The target was the BRCT domain of the Arabidopsis thaliana protein At4g02110.

Target sequence: FQDQEHEPKFFIVSGPRSQRNEYQQIIRRLKGKCCRDSHQWSYQATHFIAPEIRRTEKFFAAAASGSWILKTDYVADSKEAGKLLQEEPYEW

Starting minibinder sequence: SNDMTPYELLKAVADAAMGSPTAPYRFLRILSVFEASEEAKGRPSADDREFLAAVYQVKAEIRARLAQ

The predicted pose of the binder on its target:
């Protein structure tokens, strides 16, 4: 289990470009990694940050792969905490 | 994706999710969010009503498969 806790968390951020850029910088400061293709799903991704639920191929790909689908509050609260928080309270 | 009905799309996602121990429960969660959002619409389109019907049907199918 300890080795699994050290695996990188790969984020795709959805939403308007300026908001995505802001959240991606926060995630990188907190030692998360961001997938470069923010408009397409990457199978490396483990976390999908979405400001809203939308009927999109990206949402359905995230759901099918079993990745975390989280509210944007996850990023804001993790910034305030100085670390990437537990995901479960932020699930849609 | 091309010319898929809402039911065919959601069923394909459900089938893919069933290959994992946790993904079906997460997909049920997402389907419930869609259900609540669609039910709250004051003036749903025909497409919206078809999507919601597909959500109901696929949720029932996932639950049945998980109960087996």
């Amino acid at each position: 289990f300890q080795d699994q806790e050290h695996e990188p968390k790969f984020f795709i951020v959805s939403g308007p470009r300026s908001q995505r850029n802001e959240y991606q910088q926060i995630i990188r400061r907190l030692k998360g990694k961001c997938c470069r293709d923010s408009h397409q799903w990457s199978y490396q991704a483990t976390h999908f940050i979405a400001p809203e639920i939308r009927r999109t191929e990206k949402f359905f790909a995230a759901a099918a792969s079993g990745s975390w689908i989280l509210k944007t509050d996850y990023v804001a609260d993790s910034k305030e905490a100085g670390k990437l928080l537990q995901e479960e309270p932020y699930e849609w | 994706s091309n010319d898929m009905t809402p039911y065919e799309l959601l069923k394909a996602v459900a089938d893919a999710a069933m290959g994992s121990p946790t993904a079906p429960y997460r997909f049920l969660r997402i389907l419930s969010v869609f259900e609540a959002s669609e039910e709250a619409k004051g003036r749903p389109s025909a497409d919206d009503r078809e999507f919601l019907a597909a959500v109901y049907q696929v949720k029932a199918e996932i639950r049945a498969r998980l109960a087996q």

All structures and effects on binding described here were computed, and none was tested in the lab.

## Trial 1: Position 51

The first replacement, p.Phe51Ser, removed a ring in the binder's third helix that lay against the target's Arg55 and Phe60. Following this change, the binder was predicted to bind far less tightly than the starting design, which remained the incumbent, or best design so far.

No reliable bound arrangement emerged. Small, polar serine probably could not fill the space left by phenylalanine.

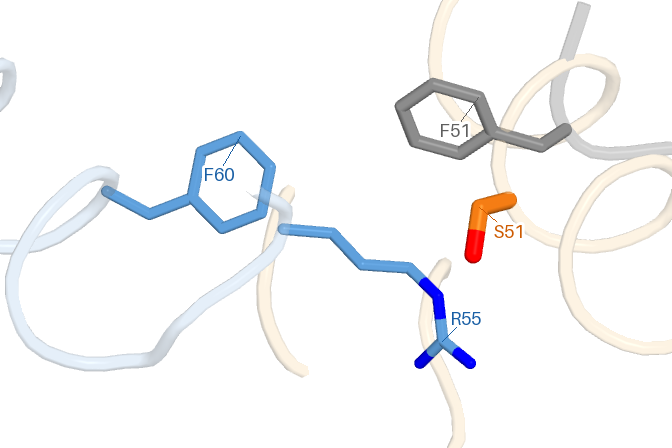
The p.Phe51Ser site, with the old side chain in gray, the new one in orange, and target residues Arg55 and Phe60 in blue. These views use one predicted model apiece and draw its polar contacts as dashes; the text counts only contacts that most of the models share.

## Trial 2: Position 33

In the binder's second helix, Val33 rested against the target's Ile53. The replacement p.Val33Asn likely made for a looser binder, according to the prediction, and was dropped.

The variant could not be placed on the target with confidence. Asparagine's short, polar side chain may have been a poor partner for the hydrocarbon of isoleucine.

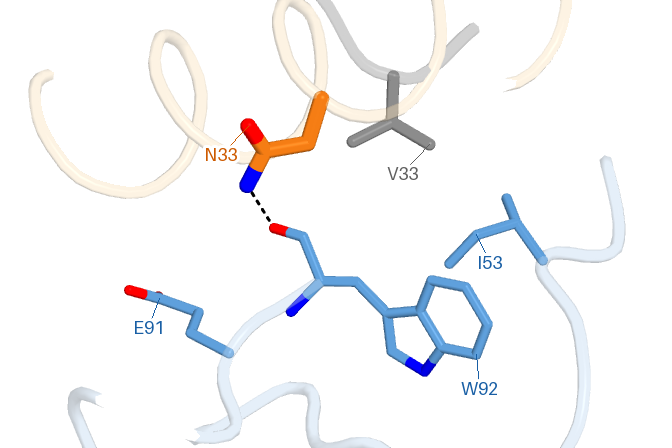
The p.Val33Asn site with target residues Ile53, Glu91 and Trp92.

## Trial 3: Position 26

Next came p.Arg26Trp in helix 2. The arginine had hydrogen-bonded to the target's Gly66 backbone, leaned on its Trp68 and formed a salt bridge with its Glu91. With tryptophan, predicted binding held steady, and the incumbent stayed.

The binder shifted, setting the new ring against target Ala64 and Gly66. Its Leu9 gained contact with target Thr56 and Glu57, while its Phe27 moved from target Ala63 to Phe60. Fresh packing may have offset the lost polar interactions.

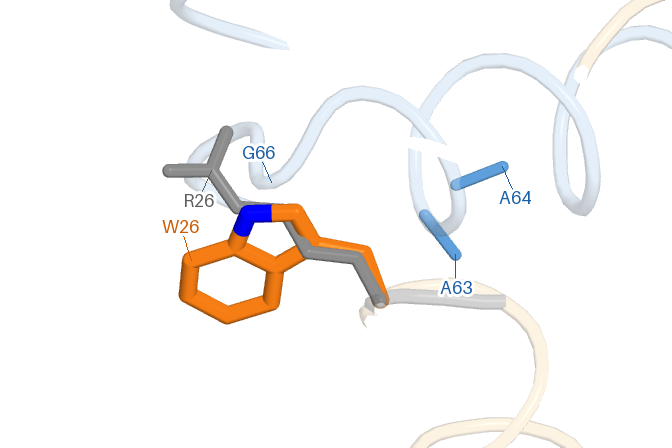
The p.Arg26Trp site with target residues Ala63, Ala64 and Gly66, the old binder laid onto the new pose.

## Trial 4: Position 37

The replacement p.Ser37Gln lengthened a helix 2 residue that had no consistent contact with the target. Following it, the binder was expected to bind more tightly, and it became the incumbent.

Gln37 only grazed the target's Ile53, and binder Arg29 stopped packing against target Trp92. These contacts did not explain the gain, though glutamine favors helices more than serine does and may have steadied this one.

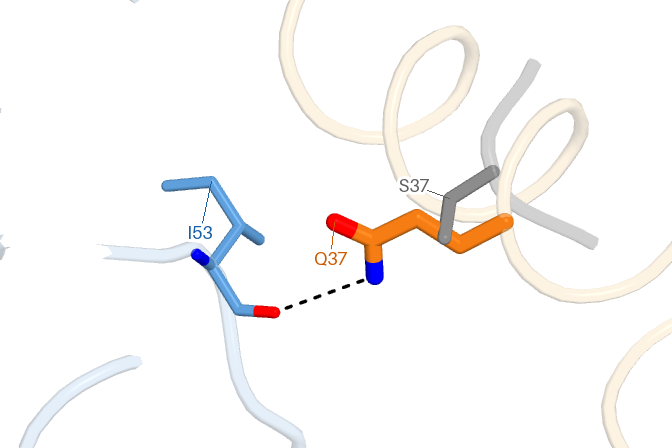
The p.Ser37Gln site with target residue Ile53.

## Trial 5: Positions 16, 23 and 26

This trial combined p.Ala16Phe in helix 1 with p.Ala23Asn and p.Arg26His in helix 2. Ala16 had sat against target Ala64, Ala23 had brushed target Gly66, and Arg26 had engaged target Gly66, Trp68 and Glu91. Together, the replacements made a looser binder in the model and were discarded.

Phe16 and Asn23 both met the target's Ala64 and Ser65, with Asn23 hydrogen-bonding to the Ala64 backbone. His26 merely touched target Gly66. Losing arginine's interactions without tryptophan's broad surface to compensate may have hurt, but no replacement could be singled out.

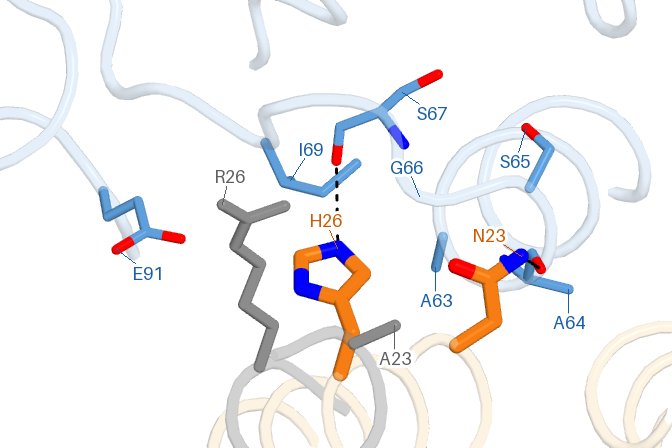
The p.Arg26His and p.Ala23Asn sites with target residues including Ala64, Ser65, Gly66 and Glu91.

## Trial 6: Positions 33, 37 and 57

Here p.Val33His and p.Gln37Arg in helix 2 joined p.Gln57Arg in helix 3. Val33 had contacted target Ile53, Gln37 had just reached it, and Gln57 had no regular partner on the target. With all three, computed binding was essentially unchanged, so none was kept.

His33 lay against target Ile53 and Trp92, Arg37 hydrogen-bonded to the Ile53 backbone, and Arg57 stayed out of the interface. Binder Glu38 lost its salt bridge to target Arg55, while binder Lys41 no longer sat near that like charge. Gains and losses may have canceled.

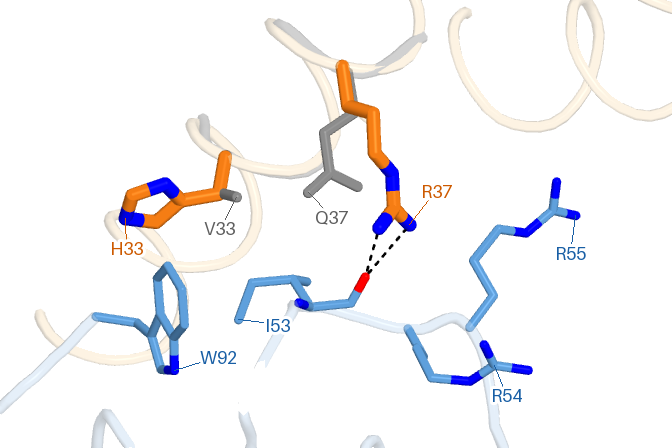
The p.Val33His and p.Gln37Arg sites with target residues Ile53, Arg54, Arg55 and Trp92.

## Trial 7: Position 38

The replacement p.Glu38Arg reversed the charge of a helix 2 residue that formed a salt bridge with the target's Arg55. Following the reversal, the binder was predicted to bind less tightly, and glutamate stayed.

Arg38 found no lasting target contact. A positive side chain was probably unwelcome near the target's own positive arginine.

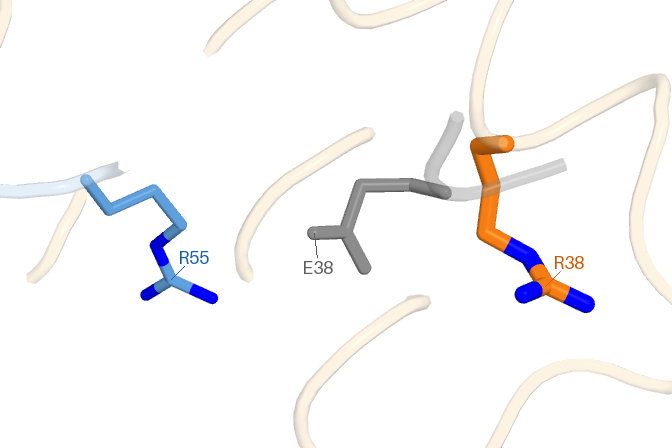
The p.Glu38Arg site with target residue Arg55.

## Trial 8: Positions 26, 30 and 51

This variant carried p.Arg26Asn and p.Ile30Tyr in helix 2 and p.Phe51Asp in helix 3. Arg26 had engaged target Gly66, Trp68 and Glu91; Ile30 had nestled among target Ile53, Phe59 and Ile69; and Phe51 had lain against target Arg55. The set likely made the binder far looser than the incumbent, as modeled, and was rejected.

There was no dependable complex to inspect. Given trial 1, losing the ring at position 51 could have been enough, although tyrosine may also have crowded position 30.

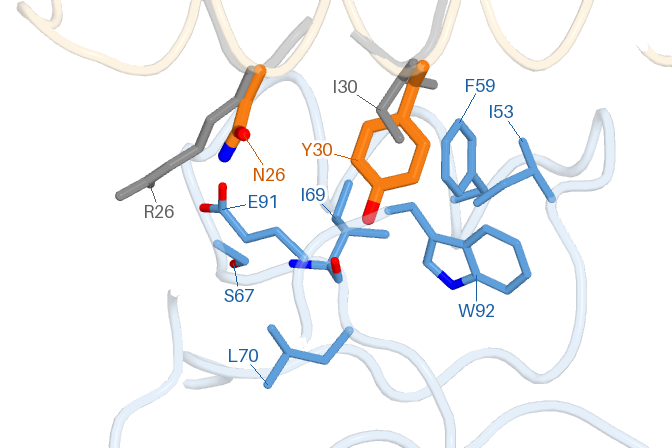
The p.Ile30Tyr and p.Arg26Asn sites, laid onto the earlier design's pose, with target residues including Ile53, Phe59, Ile69 and Glu91.

## Trial 9: Position 17

In helix 1, p.Ala17Ile enlarged a side chain that only skimmed the target's Ala64. With isoleucine, predicted binding improved, giving a new incumbent that carried both Gln37 and Ile17.

Ile17 now packed against that alanine, and its added nonpolar bulk plausibly filled a gap. Elsewhere, binder Arg26 traded its salt bridge with target Glu91 for a hydrogen bond to the target's Ser67 backbone.

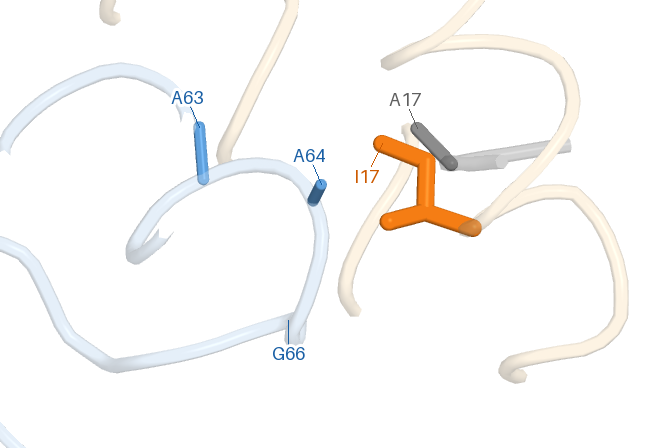
The p.Ala17Ile site with target residues Ala63, Ala64 and Gly66.

## Trial 10: Position 51

The replacement p.Phe51Asn put an amide where the helix 3 ring had met target Arg55 and Phe60. Following this swap, the binder was expected to bind far less tightly, and the incumbent stood.

As with serine, the binding arrangement was uncertain. The position seemed to need a large nonpolar group, perhaps to support the binder's own fold as well as to cover the target.

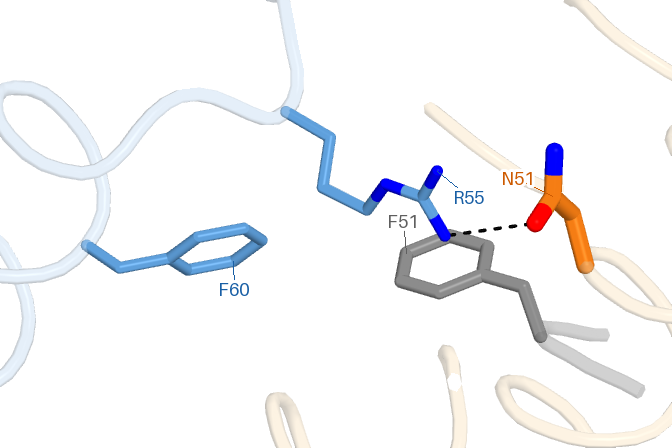
The p.Phe51Asn site with target residues Arg55 and Phe60.

## Trial 11: Position 27

The binder's Phe27, in helix 2, touched the target's Ala63. In the prediction, p.Phe27Trp made the binder neither tighter nor looser, and the incumbent was retained.

The larger ring reached target Phe59 and Phe60 as well as Ala63, but binder Val13 and Phe51 both lost touch with Phe60. Tryptophan apparently redistributed the packing more than it added to it.

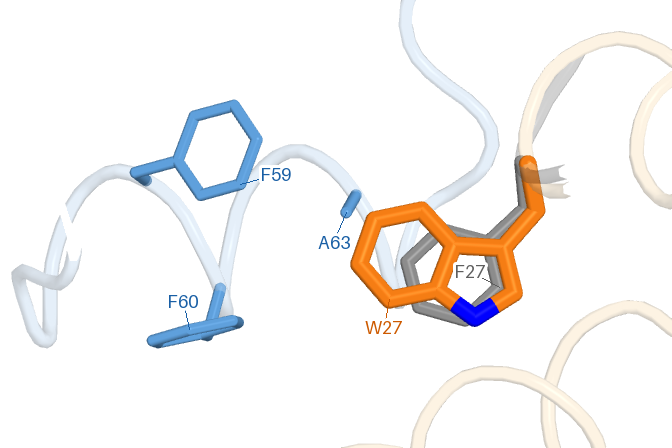
The p.Phe27Trp site with target residues Phe59, Phe60 and Ala63.

## Trial 12: Position 9

The replacement p.Leu9Ile moved the branch point of a helix 1 side chain that rested on the target's Phe60. With it, modeled binding held steady, and leucine was kept.

Ile9 touched the same ring, suggesting that either hydrocarbon shape could serve here.

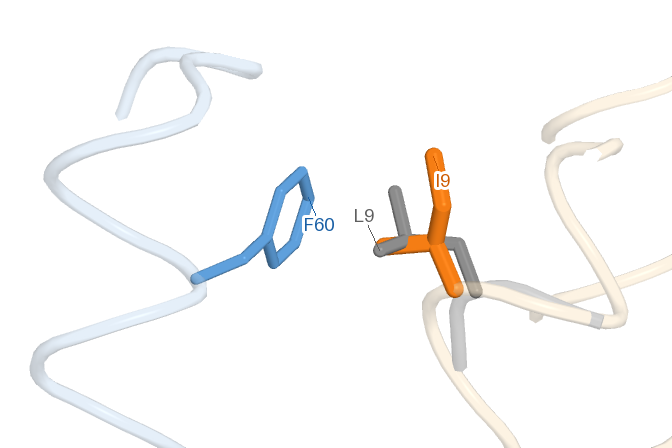
The p.Leu9Ile site with target residue Phe60.

## Trial 13: Positions 30, 47 and 51

This trial brought together p.Ile30Pro in helix 2 and p.Asp47Ala and p.Phe51Val in helix 3. Ile30 had contacted target Phe59 and Ile69, Asp47 had grazed target Arg55, and Phe51 had met target Arg55 and Phe60. Following these replacements, the binder was predicted to bind much less tightly, and all were dropped.

No trustworthy complex resulted. Proline tends to break helices and valine lacks phenylalanine's reach, so both were plausible causes, but the three effects could not be separated.

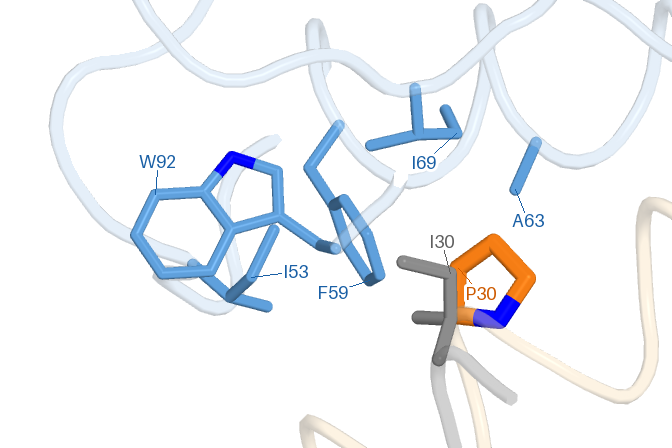
The p.Ile30Pro site with target residues Ile53, Phe59, Ala63, Ile69 and Trp92.

## Trial 14: Position 38

In helix 2, p.Glu38Leu removed the negative charge paired with the target's Arg55. By the computed estimate, it likely left the binder neither tighter nor looser, so the incumbent remained.

Leu38 made only glancing contact with that arginine, and binder Lys41 was no longer close to it. The salt bridge thus looked dispensable, which suggested that trial 7 had suffered mainly from the added positive charge.

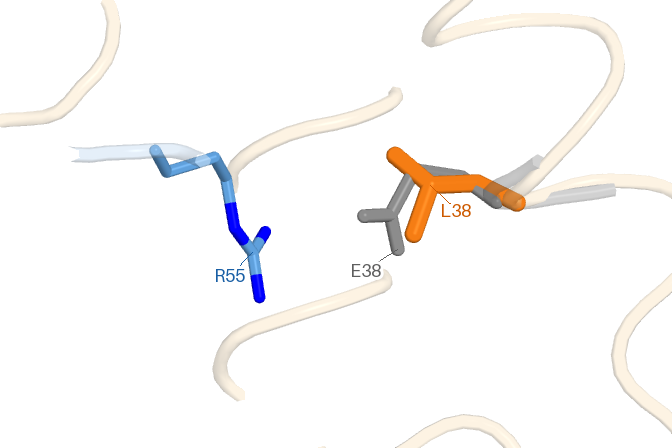
The p.Glu38Leu site with target residue Arg55.

## Trial 15: Positions 23, 27 and 33

Helix 2 received p.Ala23Leu, p.Phe27Trp and p.Val33Leu. Ala23 had brushed target Gly66, Phe27 had touched target Ala63, and Val33 had lain against target Ile53 and Trp92. With this set, predicted binding improved, and all three passed into the new incumbent.

Leu23 settled against target Gly66, Trp27 covered target Phe60 and Ala63, and Leu33 kept only the Trp92 contact. Binder Arg26 regained its salt bridge to target Glu91 but lost its backbone hydrogen bonds, and binder Arg29 again packed against target Trp92. Larger nonpolar side chains may have fitted the surface better as a group. Tryptophan alone had made little difference, and neither leucine was tested separately.

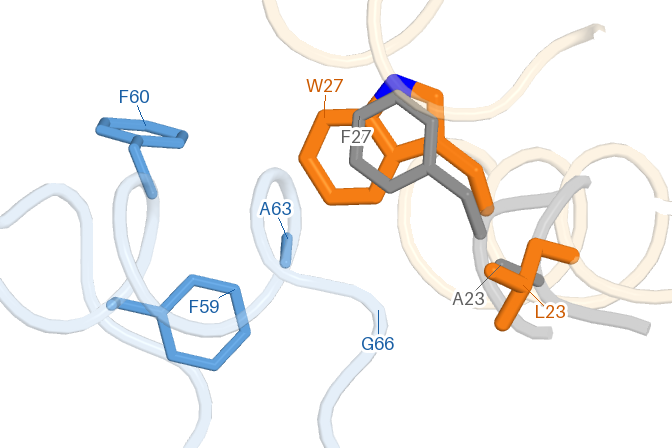
The p.Phe27Trp and p.Ala23Leu sites with target residues Phe59, Phe60, Ala63 and Gly66.

## Trial 16: Position 3

The replacement p.Asp3Asn neutralized a loop residue near the binder's N-terminus that had no persistent target contact. Following it, the binder was expected to bind about as tightly as the incumbent, which stayed.

Asn3 also lay outside the interface, probably explaining why the charge mattered little.

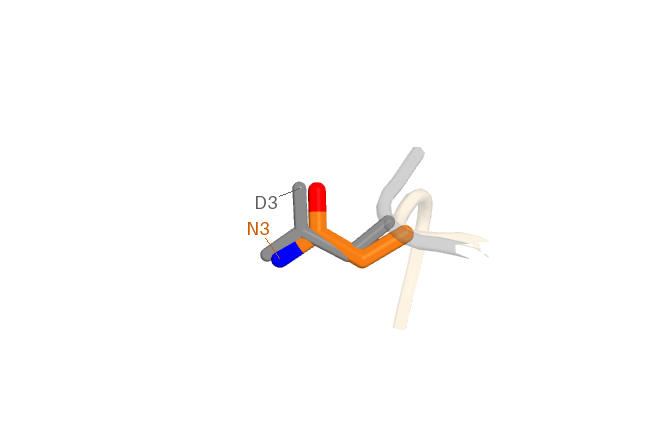
The p.Asp3Asn site, with no target residue close enough to draw.

## Trial 17: Position 16

The binder's Ala16, in helix 1, sat against the target's Ala64. As modeled, p.Ala16Met made the binder neither tighter nor looser, and it was not adopted.

Methionine touched the same alanine and found no new partner, so its extra length seemed to go unused.

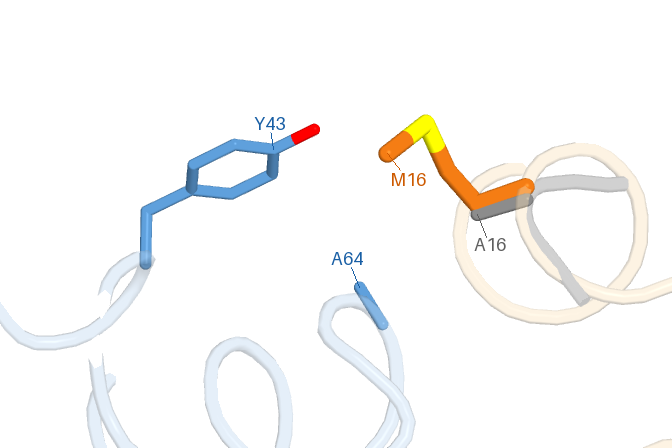
The p.Ala16Met site with target residues Tyr43 and Ala64.

## Trial 18: Position 27

In helix 2, p.Trp27Tyr shrank the ring system that covered target Phe60 and Ala63. With tyrosine, predicted binding held steady, and the incumbent kept tryptophan.

Tyr27 retained only the Ala63 contact. Taken with trial 11, this suggested that several aromatic side chains suited the position and that reaching target Phe60 from here was optional.

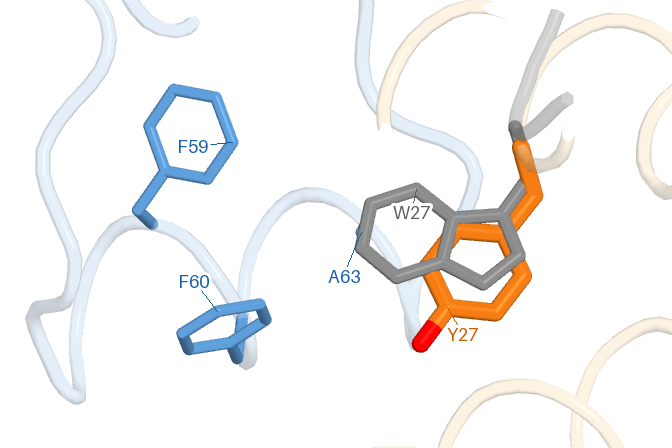
The p.Trp27Tyr site with target residues Phe59, Phe60 and Ala63.

## Trial 19: Positions 26, 27 and 34

This trial placed p.Arg26Ile, p.Trp27His and p.Phe34Tyr in helix 2. Arg26 had engaged target Trp68 and Glu91, and Trp27 had covered target Phe60 and Ala63. Phe34 had sat among the target's Ile53, Arg54, Arg55, Phe59 and Phe60. Following these changes, the binder was predicted to bind far less tightly, and the incumbent stood.

The model offered no convincing placement. Tyrosine's hydroxyl may have been hard to accommodate in such an enclosed site, though the other replacements could equally have contributed.

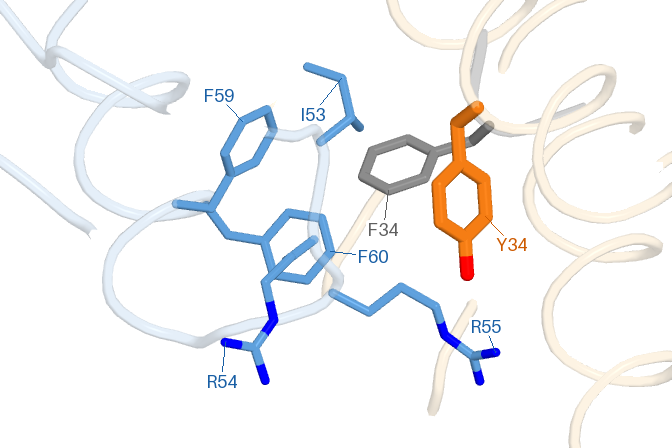
The p.Phe34Tyr site, laid onto the earlier design's pose, with target residues Ile53, Arg54, Arg55, Phe59 and Phe60.

## What the predictions favored

The best design overall came from trial 15 and carried p.Ala17Ile, p.Ala23Leu, p.Phe27Trp, p.Val33Leu and p.Ser37Gln. Its interface was modeled with confidence, and its predicted binding was far better than that of the starting design.

Final sequence: SNDMTPYELLKAVADAIMGSPTLPYRWLRILSLFEAQEEAKGRPSADDREFLAAVYQVKAEIRARLAQ

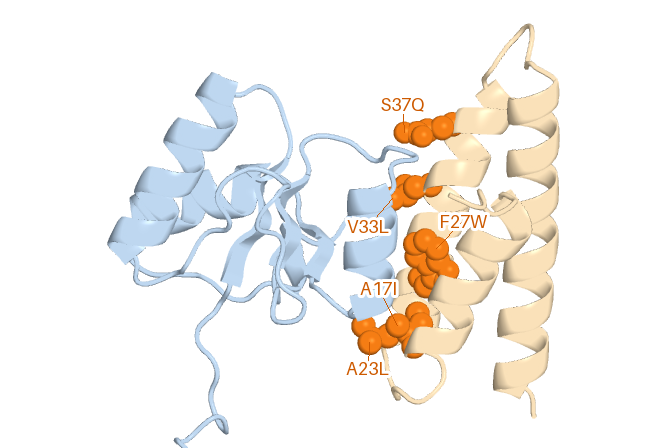
The whole final complex, with the target in pale blue, the binder in pale orange, and side chains that differ from the start as orange spheres.

The predictions favored a broad nonpolar face over the target's Phe59, Phe60, Ala63 and Ala64. The binder supplied it through Leu10, Val13, Ala16 and Ile17 in helix 1 and Trp27, Ile30 and Phe34 in helix 2, although positions 30 and 34 were never varied alone. Isoleucine did better than alanine at 17, while phenylalanine, tryptophan and tyrosine all served at 27. Leucines at 23 and 33, favored as part of a set, extended this face to target Gly66 and Trp92. Glutamine was preferred to serine at 37 despite little contact.

Around that face, binder Arg26 paired with target Glu91, though tryptophan was tolerated in its place, and binder Arg29 hydrogen-bonded to the backbone of target Trp92. The target's Arg55 was met by the binder's acidic Glu38 and Asp48 and by its Phe51, the clearest requirement among the positions tested singly. The predictions argued against a small or polar residue at 51, asparagine at 33 and a positive charge at 38, where glutamate or neutral leucine would do.